Substitutions in a minibinder against YbeY

The target is the rRNA maturation RNase YbeY from Candidatus Roizmanbacteria.

Target sequence: MINIISPSRYKVNRKQIRSFVTDILDLNKIILQEPLNIVFIGRTKMRSITAQYKNEKVALPILSFKYNDPIHPLFGELIICYPQVILLAAERNKTVYQTLKQLLDHGIKNLINN

Starting binder sequence: SKEEAKAEKERLLDRFDPKMMERFEKIEQKIFNLMGPPKNEQGEAKFLIILILAIEKMLIEAANQ

In silico complex, binder last:
Amino acid sequence: MINIISPSRYKVNRKQIRSFVTDILDLNKIILQEPLNIVFIGRTKMRSITAQYKNEKVALPILSFKYNDPIHPLFGELIICYPQVILLAAERNKTVYQTLKQLLDHGIKNLINN
Amino acid sequence: SKEEAKAEKERLLDRFDPKMMERFEKIEQKIFNLMGPPKNEQGEAKFLIILILAIEKMLIEAANQ
């Protein structure tokens, strides 16, 4: 139900991400009836997506999309720029995991509130 | 590529004053500490891309002052 999509060049802890996402959903009393996608991408692809949907010049760390496609239904999709996760961790003097945890919490709450 | 990323980094850094350069050098060290030394060209390219993001963010912040 939780799909994690990441190129091999990004070393993500899939078990840790699944556990954190499950905890957030449980705290918000959400039972997934459709899949939640968590997709890690690089700078260039995120910059392209951000320009298309947010009219921003710099790659954002995370984007949340809630699709209304009845043929291929999703609970939502979180697009995460892996290089931005590293940069934010450095800026905030936090671990990559703590930073990713904060981004996922923010992204899931955005999906819930849309 | 690594070569393209290195060239982009240098072009962007040409706009930095000494205070911005000092701040950049501190964030560069923190990123290096989080990632560890790159082991190949792919690792170097990943490191450079993160540095470019830091530089771009600092330039946008300066422009908004």

All structures and binding outcomes here are computed predictions, not measurements.

1. Does p.Met35Lys, in binder helix 2, raise binding over the starting design, the first reference? Result: It doesn't; predicted binding falls sharply. Met35 rests against target Ile86, whereas the variant has no reliable pose. This hydrophobic spot probably cannot accommodate a charge.

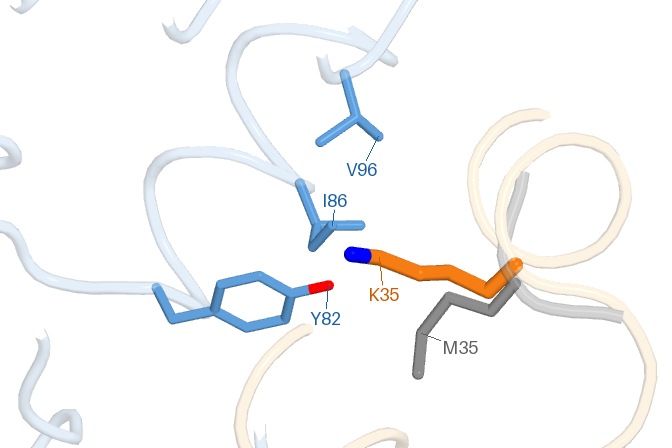
p.Met35Lys overlaid on the earlier pose near target Tyr82, Ile86 and Val96, with the old side chain gray, the new one orange and target residues blue. These views use one predicted model apiece and draw its polar contacts as dashes; a bond that most other predictions lack is treated as absent in the text.

2. Does the binder gain or lose affinity with p.Lys30Met in helix 2 and p.Lys57Ile in helix 3? Result: It loses much of its predicted affinity. Binder Lys30 hydrogen-bonds to target Asn93, and binder Lys57 forms a salt bridge with target Glu91. The nonpolar replacements cannot supply these bonds, and the variant's placement is uncertain. Either substitution could be responsible.

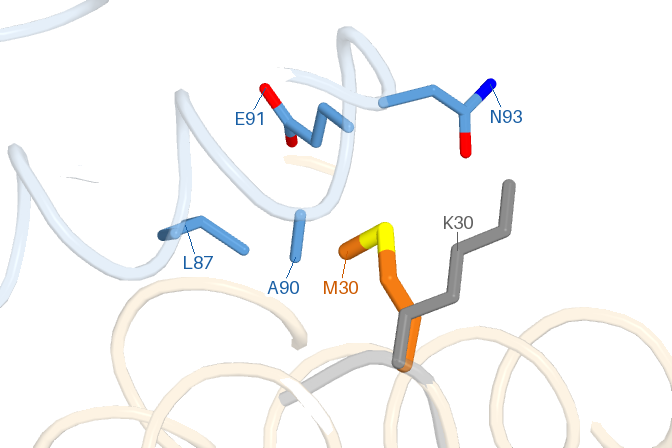
p.Lys30Met overlaid on the earlier pose near target Ala90, Glu91 and Asn93.

3. Would you keep or drop p.Ile50Val, in helix 3? Result: Keep it; predicted binding improves greatly, making this the reference. Valine touches the same target residues as isoleucine, Pro83, Ile86 and Leu87, while binder Glu8 loses its salt bridge to target Arg43. The contacts don't explain the gain, though the smaller side chain may fit more comfortably.

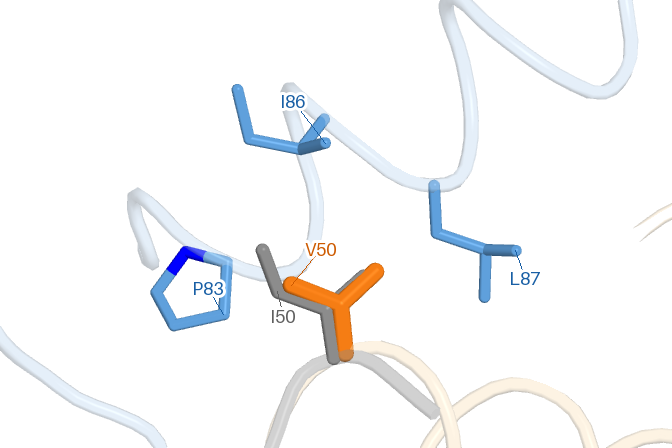
p.Ile50Val beside target Pro83, Ile86 and Leu87.

4. How does p.Glu56Tyr, in helix 3, alter recognition of the target? Result: Modelled recognition becomes far worse. Glu56 pairs with target Arg43, but tyrosine finds no lasting partner and the binder sits differently. The lost charge pair may help set its orientation.

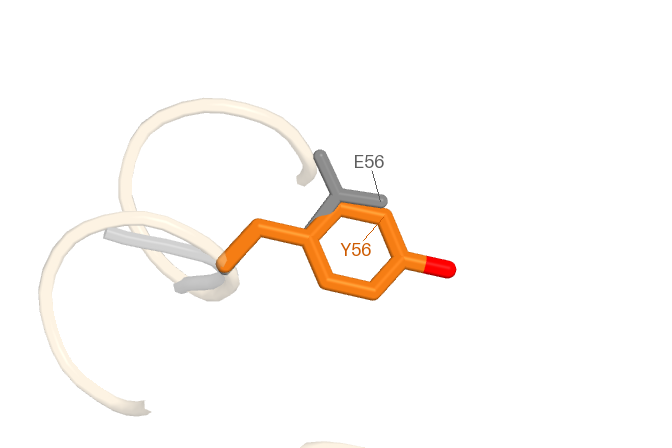
p.Glu56Tyr with the old binder overlaid on the new pose and no target residue close enough to draw.

5. Do p.Val50Ile and p.Lys57Arg, both in helix 3, raise binding? Result: They don't; predicted binding is much lower. Arg57 keeps the salt bridge to target Glu91 but lacks lysine's packing against it, and Ile50 meets the same residues as valine. Given variant 3, the return to isoleucine probably contributes; arginine's own effect is unclear.

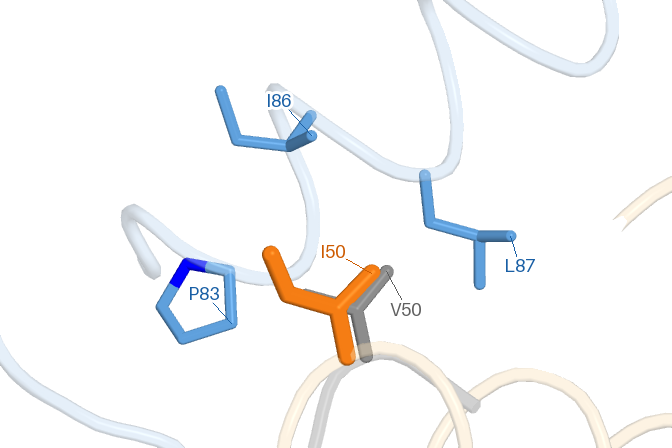
p.Val50Ile beside target Pro83, Ile86 and Leu87.

6. Is affinity gained or lost with p.Lys30Tyr, in helix 2? Result: Predicted affinity drops steeply. Lys30 lies against target Ala90 and hydrogen-bonds to Asn93, while the variant cannot be placed with confidence. A rigid ring seems a poor substitute for a flexible chain with a polar tip.

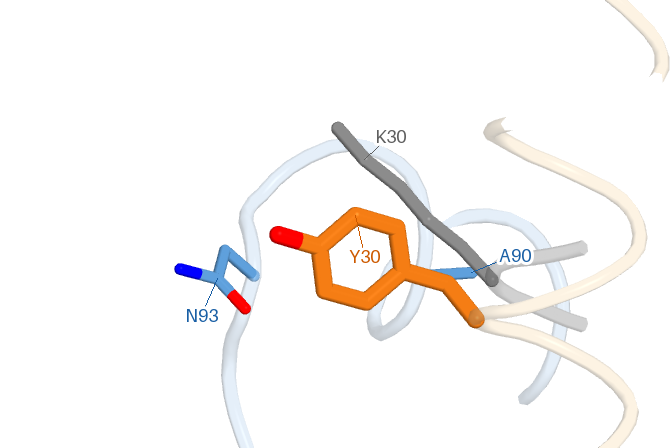
p.Lys30Tyr beside target Ala90 and Asn93.

7. Would you keep or drop p.Leu34His, in helix 2? Result: Drop it; modelled binding suffers badly. Histidine retains leucine's contacts with target Ala89 and Ala90 and adds a hydrogen bond to the backbone of target Lys94. Binder Ile31 and Ile52 gain contacts too, but Ile27 and Lys30 lose their packing around target Ala90. The polar ring may unsettle helix 2 more than the additions can repay.

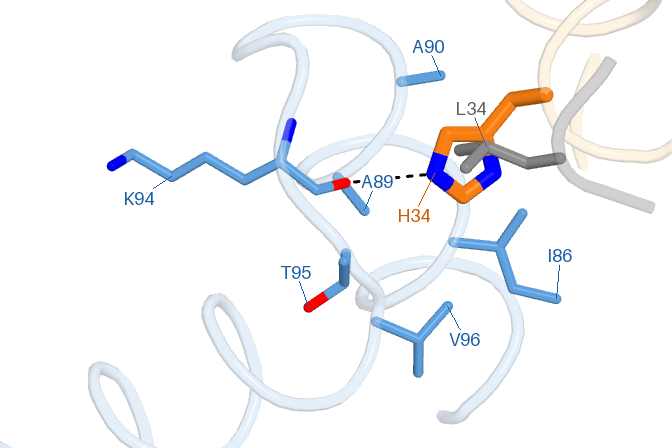
p.Leu34His near target Ala89, Ala90 and Lys94.

8. How do p.Leu53Asp and p.Lys57Glu, in helix 3, alter recognition? Result: Predicted recognition worsens greatly. Binder Leu53 nestles against target Arg43, Pro83 and Gln84, and binder Lys57 pairs with target Glu91; the variant has no dependable pose. Burying aspartate and facing Glu91 with a like charge could both hurt, but their effects aren't separated.

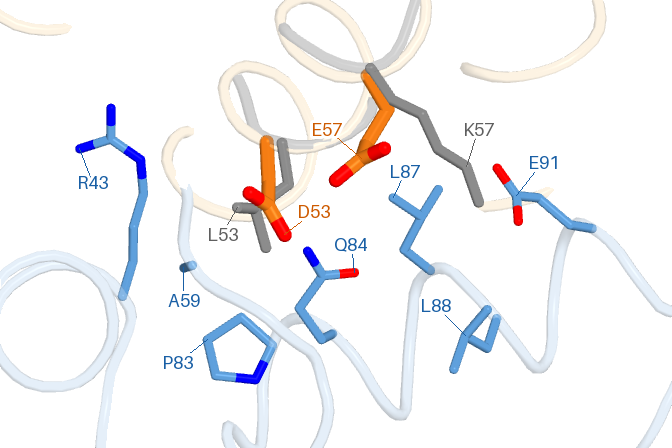
p.Leu53Asp and p.Lys57Glu overlaid on the earlier pose near target Arg43, Pro83, Gln84 and Glu91.

9. Do p.Ile27Met in helix 2 and p.Leu53Phe in helix 3 raise binding? Result: They don't; they lower it in the model. Met27 keeps target Ala90 and Glu91 and adds Leu87, while Phe53 keeps leucine's partners and adds target Cys81. These extra contacts don't account for the loss, although either side chain might crowd the interface.

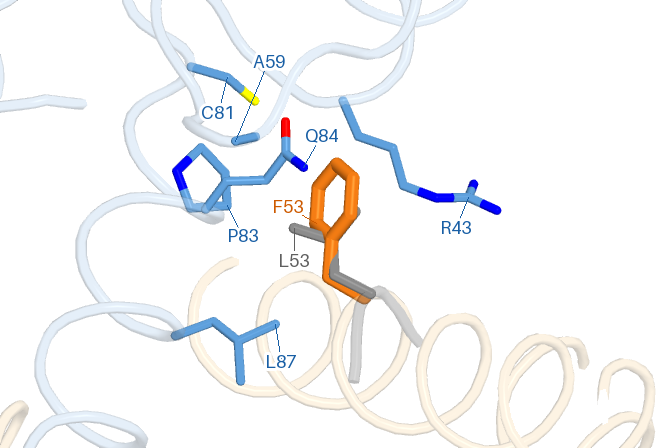
p.Leu53Phe near target Arg43, Cys81, Pro83 and Gln84.

10. Does the binder gain or lose affinity with p.Val50Lys, in helix 3? Result: It loses heavily in predicted affinity. Val50 covers target Pro83, Ile86 and Leu87, and no convincing pose emerges with lysine. A long, charged side chain is probably ill suited to a hydrophobic patch where even isoleucine fares worse than valine.

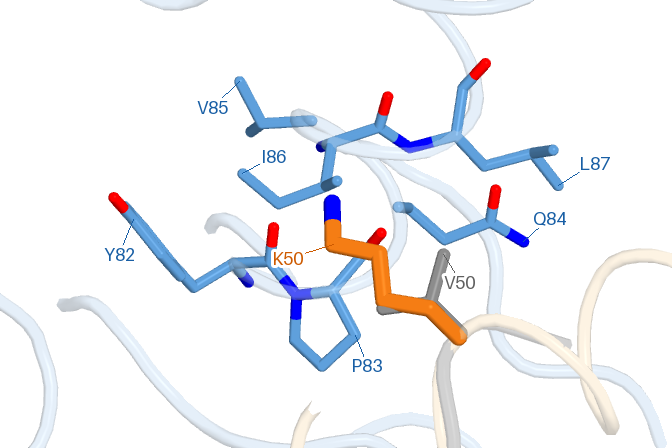
p.Val50Lys overlaid on the earlier pose near target Pro83, Ile86 and Leu87.

11. Would you keep or drop p.Ile49Glu, in helix 3? Result: Keep it; predicted binding improves, and the reference now carries Glu49 with Val50. Glutamate preserves isoleucine's packing against target Arg43 and Pro83 and adds hydrogen bonds to target Tyr10 and the Arg43 backbone, a likely source of the gain. Binder Gln42, Lys46 and Ile52 also gain packing contacts, while binder Lys57 packs less against target Glu91.

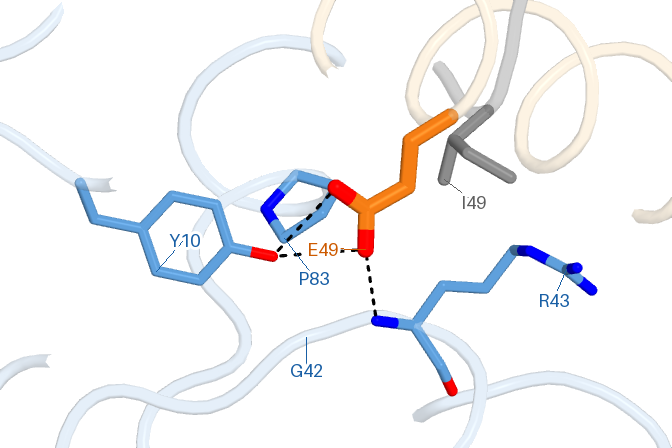
p.Ile49Glu beside target Tyr10, Gly42, Arg43 and Pro83.

12. How do p.Leu53Pro and p.Ala54Val, neighbours in helix 3, alter recognition? Result: Computed recognition deteriorates sharply. Both original residues touch target Leu87, and the variant has no trustworthy placement. Proline may disrupt the helix and valine may crowd Leu87, but neither can be blamed alone.

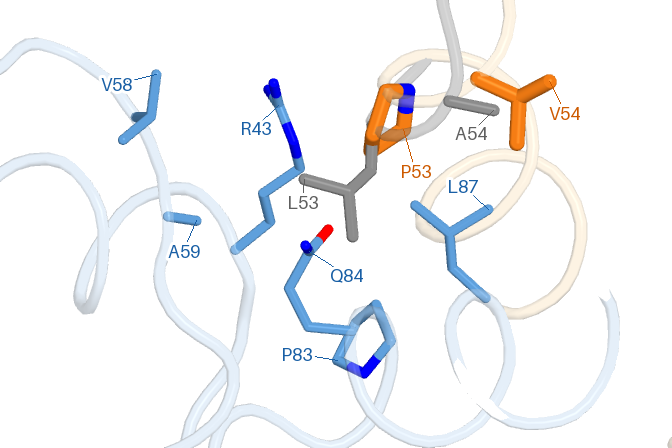
p.Leu53Pro and p.Ala54Val near target Arg43, Pro83, Gln84 and Leu87.

13. Does p.Leu34Ala, in helix 2, raise binding? Result: It doesn't; predicted binding is far weaker. Leucine reaches target Ala89 and Ala90, whereas alanine seems too short to hold any contact. The binder shifts, losing hydrogen bonds from its Lys30 to target Asn93 and from its Lys46 to the backbone of target Arg9.

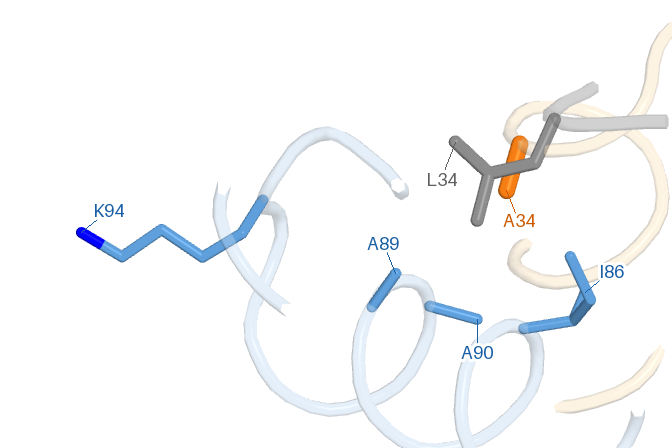
p.Leu34Ala near target Ile86, Ala89, Ala90 and Lys94.

14. Is affinity gained or lost with p.Glu56Asn, in helix 3? Result: Much of the modelled affinity is lost. In this reference, Glu56 forms salt bridges with target Arg43 and Arg47. The shorter, neutral asparagine holds neither and the binder moves, suggesting that charge, reach or both matter here.

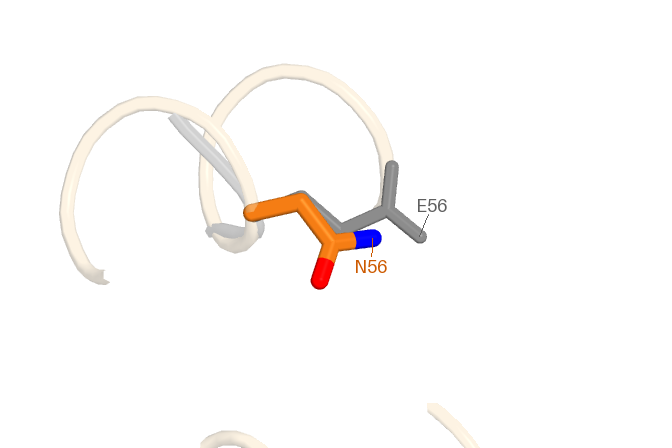
p.Glu56Asn with the old binder overlaid on the new pose and no target residue close enough to draw.

15. Would you keep or drop p.Glu49Gln, in helix 3? Result: Drop it; predicted binding suffers. Glutamine hydrogen-bonds to target Arg43 but gives up the bond to Tyr10 and the packing against Arg43 and Pro83. Since the side chains are similar in size, the carboxylate itself appears to matter.

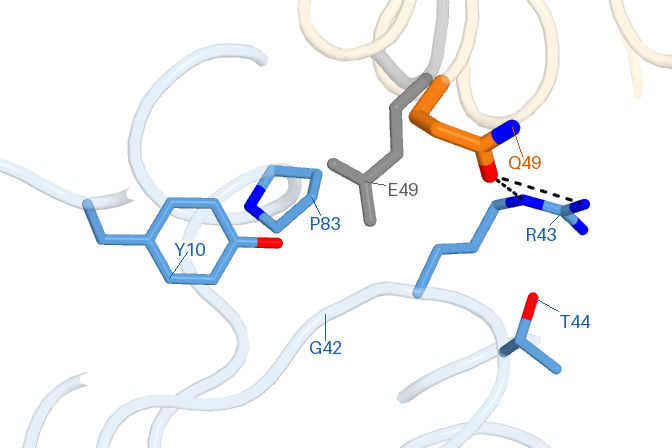
p.Glu49Gln near target Tyr10, Arg43 and Pro83.

16. How does p.Leu53Ser, in helix 3, alter recognition? Result: Recognition is predicted to be much poorer. Leucine spans target Arg43, Pro83, Gln84 and Leu87, and with serine no clear pose is found. This single substitution suggests that a small polar group cannot replace leucine's hydrophobic bulk.

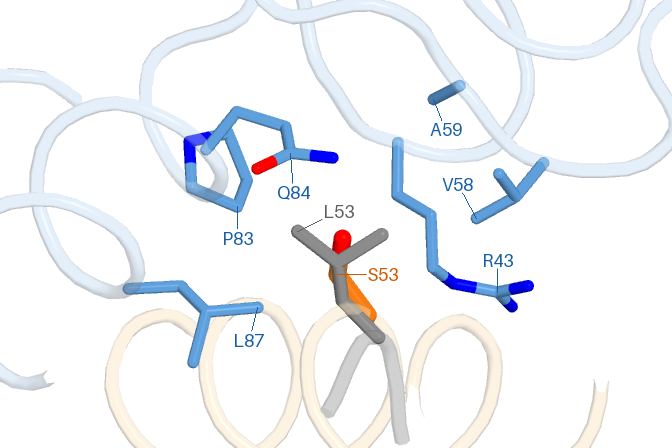
p.Leu53Ser overlaid on the earlier pose near target Arg43, Pro83, Gln84 and Leu87.

17. Do p.Asp14Ser in helix 1 and p.Lys46Thr in helix 3 raise binding? Result: They do in the model, and both join the reference. Lys46 touches target Arg9 and Tyr10 and hydrogen-bonds to the Arg9 backbone; threonine instead sits against target Tyr10 and Tyr82. Binder position 14 has no stable target contact before or after. Packing against the aromatic rings may help, but neither substitution is tested alone.

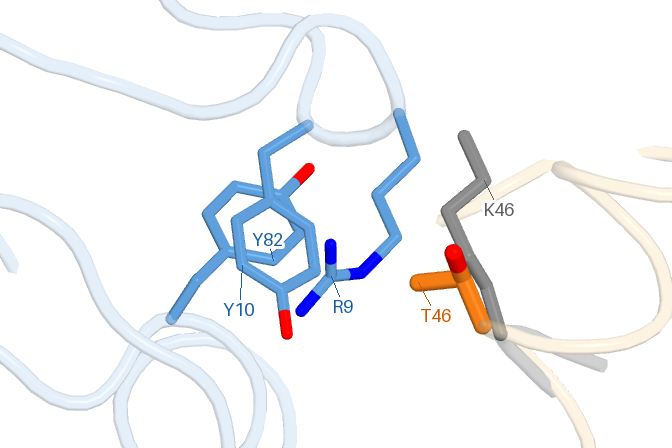
p.Lys46Thr beside target Arg9, Tyr10 and Tyr82.

18. Does the binder gain or lose affinity with p.Glu56Arg, in helix 3? Result: A large loss is predicted. Glutamate pairs with target Arg43 and Arg47, while the variant cannot be reliably positioned. Those arginines probably repel another positive charge, consistent with tyrosine and asparagine also falling short of glutamate.

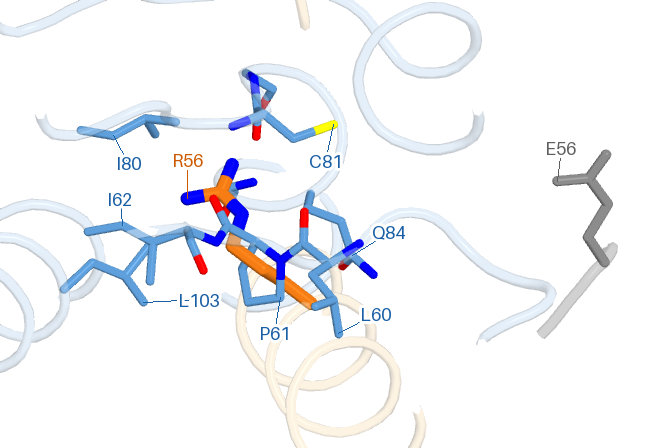
p.Glu56Arg overlaid on the earlier pose, with target residues including Ile80, Cys81, Tyr82 and Gln84.

19. Would you keep or drop p.Glu49Met, in helix 3? Result: Drop it; computed binding weakens. Methionine touches only target Pro83, losing the hydrogen bonds to Tyr10 and the Arg43 backbone. As with isoleucine and glutamine, the comparison suggests that these donors prefer a charged acceptor.

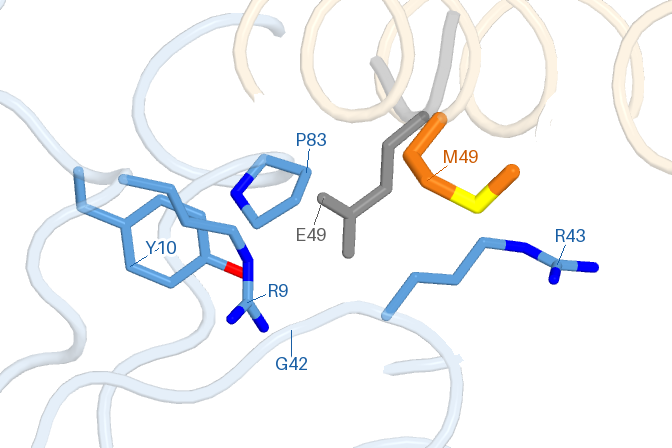
p.Glu49Met near target Tyr10, Arg43 and Pro83.

The best design overall is variant 17, carrying p.Asp14Ser, p.Lys46Thr, p.Ile49Glu and p.Ile50Val. It is predicted to bind far better than the start, with a confidently modelled interface.

Final binder sequence: SKEEAKAEKERLLSRFDPKMMERFEKIEQKIFNLMGPPKNEQGEATFLEVLILAIEKMLIEAANQ

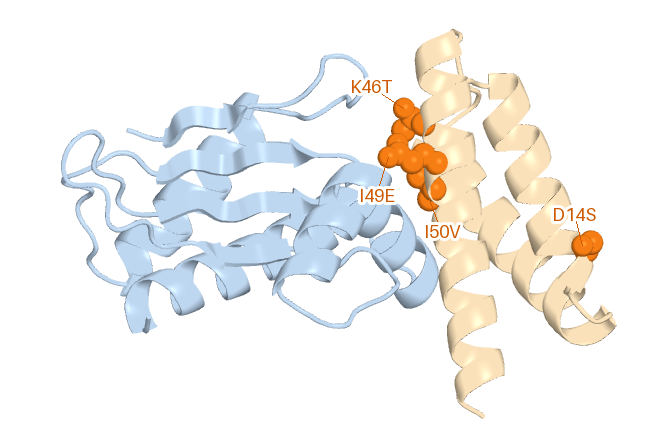
The whole final complex, with the target pale blue, the binder pale orange and side chains that differ from the start as orange spheres.

What does this target want from a binder? The predictions favor hydrophobic packing from binder helices 2 and 3 along the target's helical stretch from Pro83 to Glu91. Compact Val50 and larger Leu53 cover target Pro83 and Leu87, supported by binder Ile27, Leu34, Met35 and Ala54.

Around that core, they favor glutamate at binder position 49, for target Tyr10 and the Arg43 backbone, and at 56, for target Arg43 and Arg47. Binder lysines at 30 and 57 suit target Asn93 and Glu91. Thr46, favored together with Ser14, meets target Tyr10 and Tyr82.

The predictions argue against lysine at binder positions 35 and 50, small side chains at 34 and 53, tyrosine at 30, histidine at 34, and giving up either glutamate. Extra contacts alone do not ensure better predicted binding.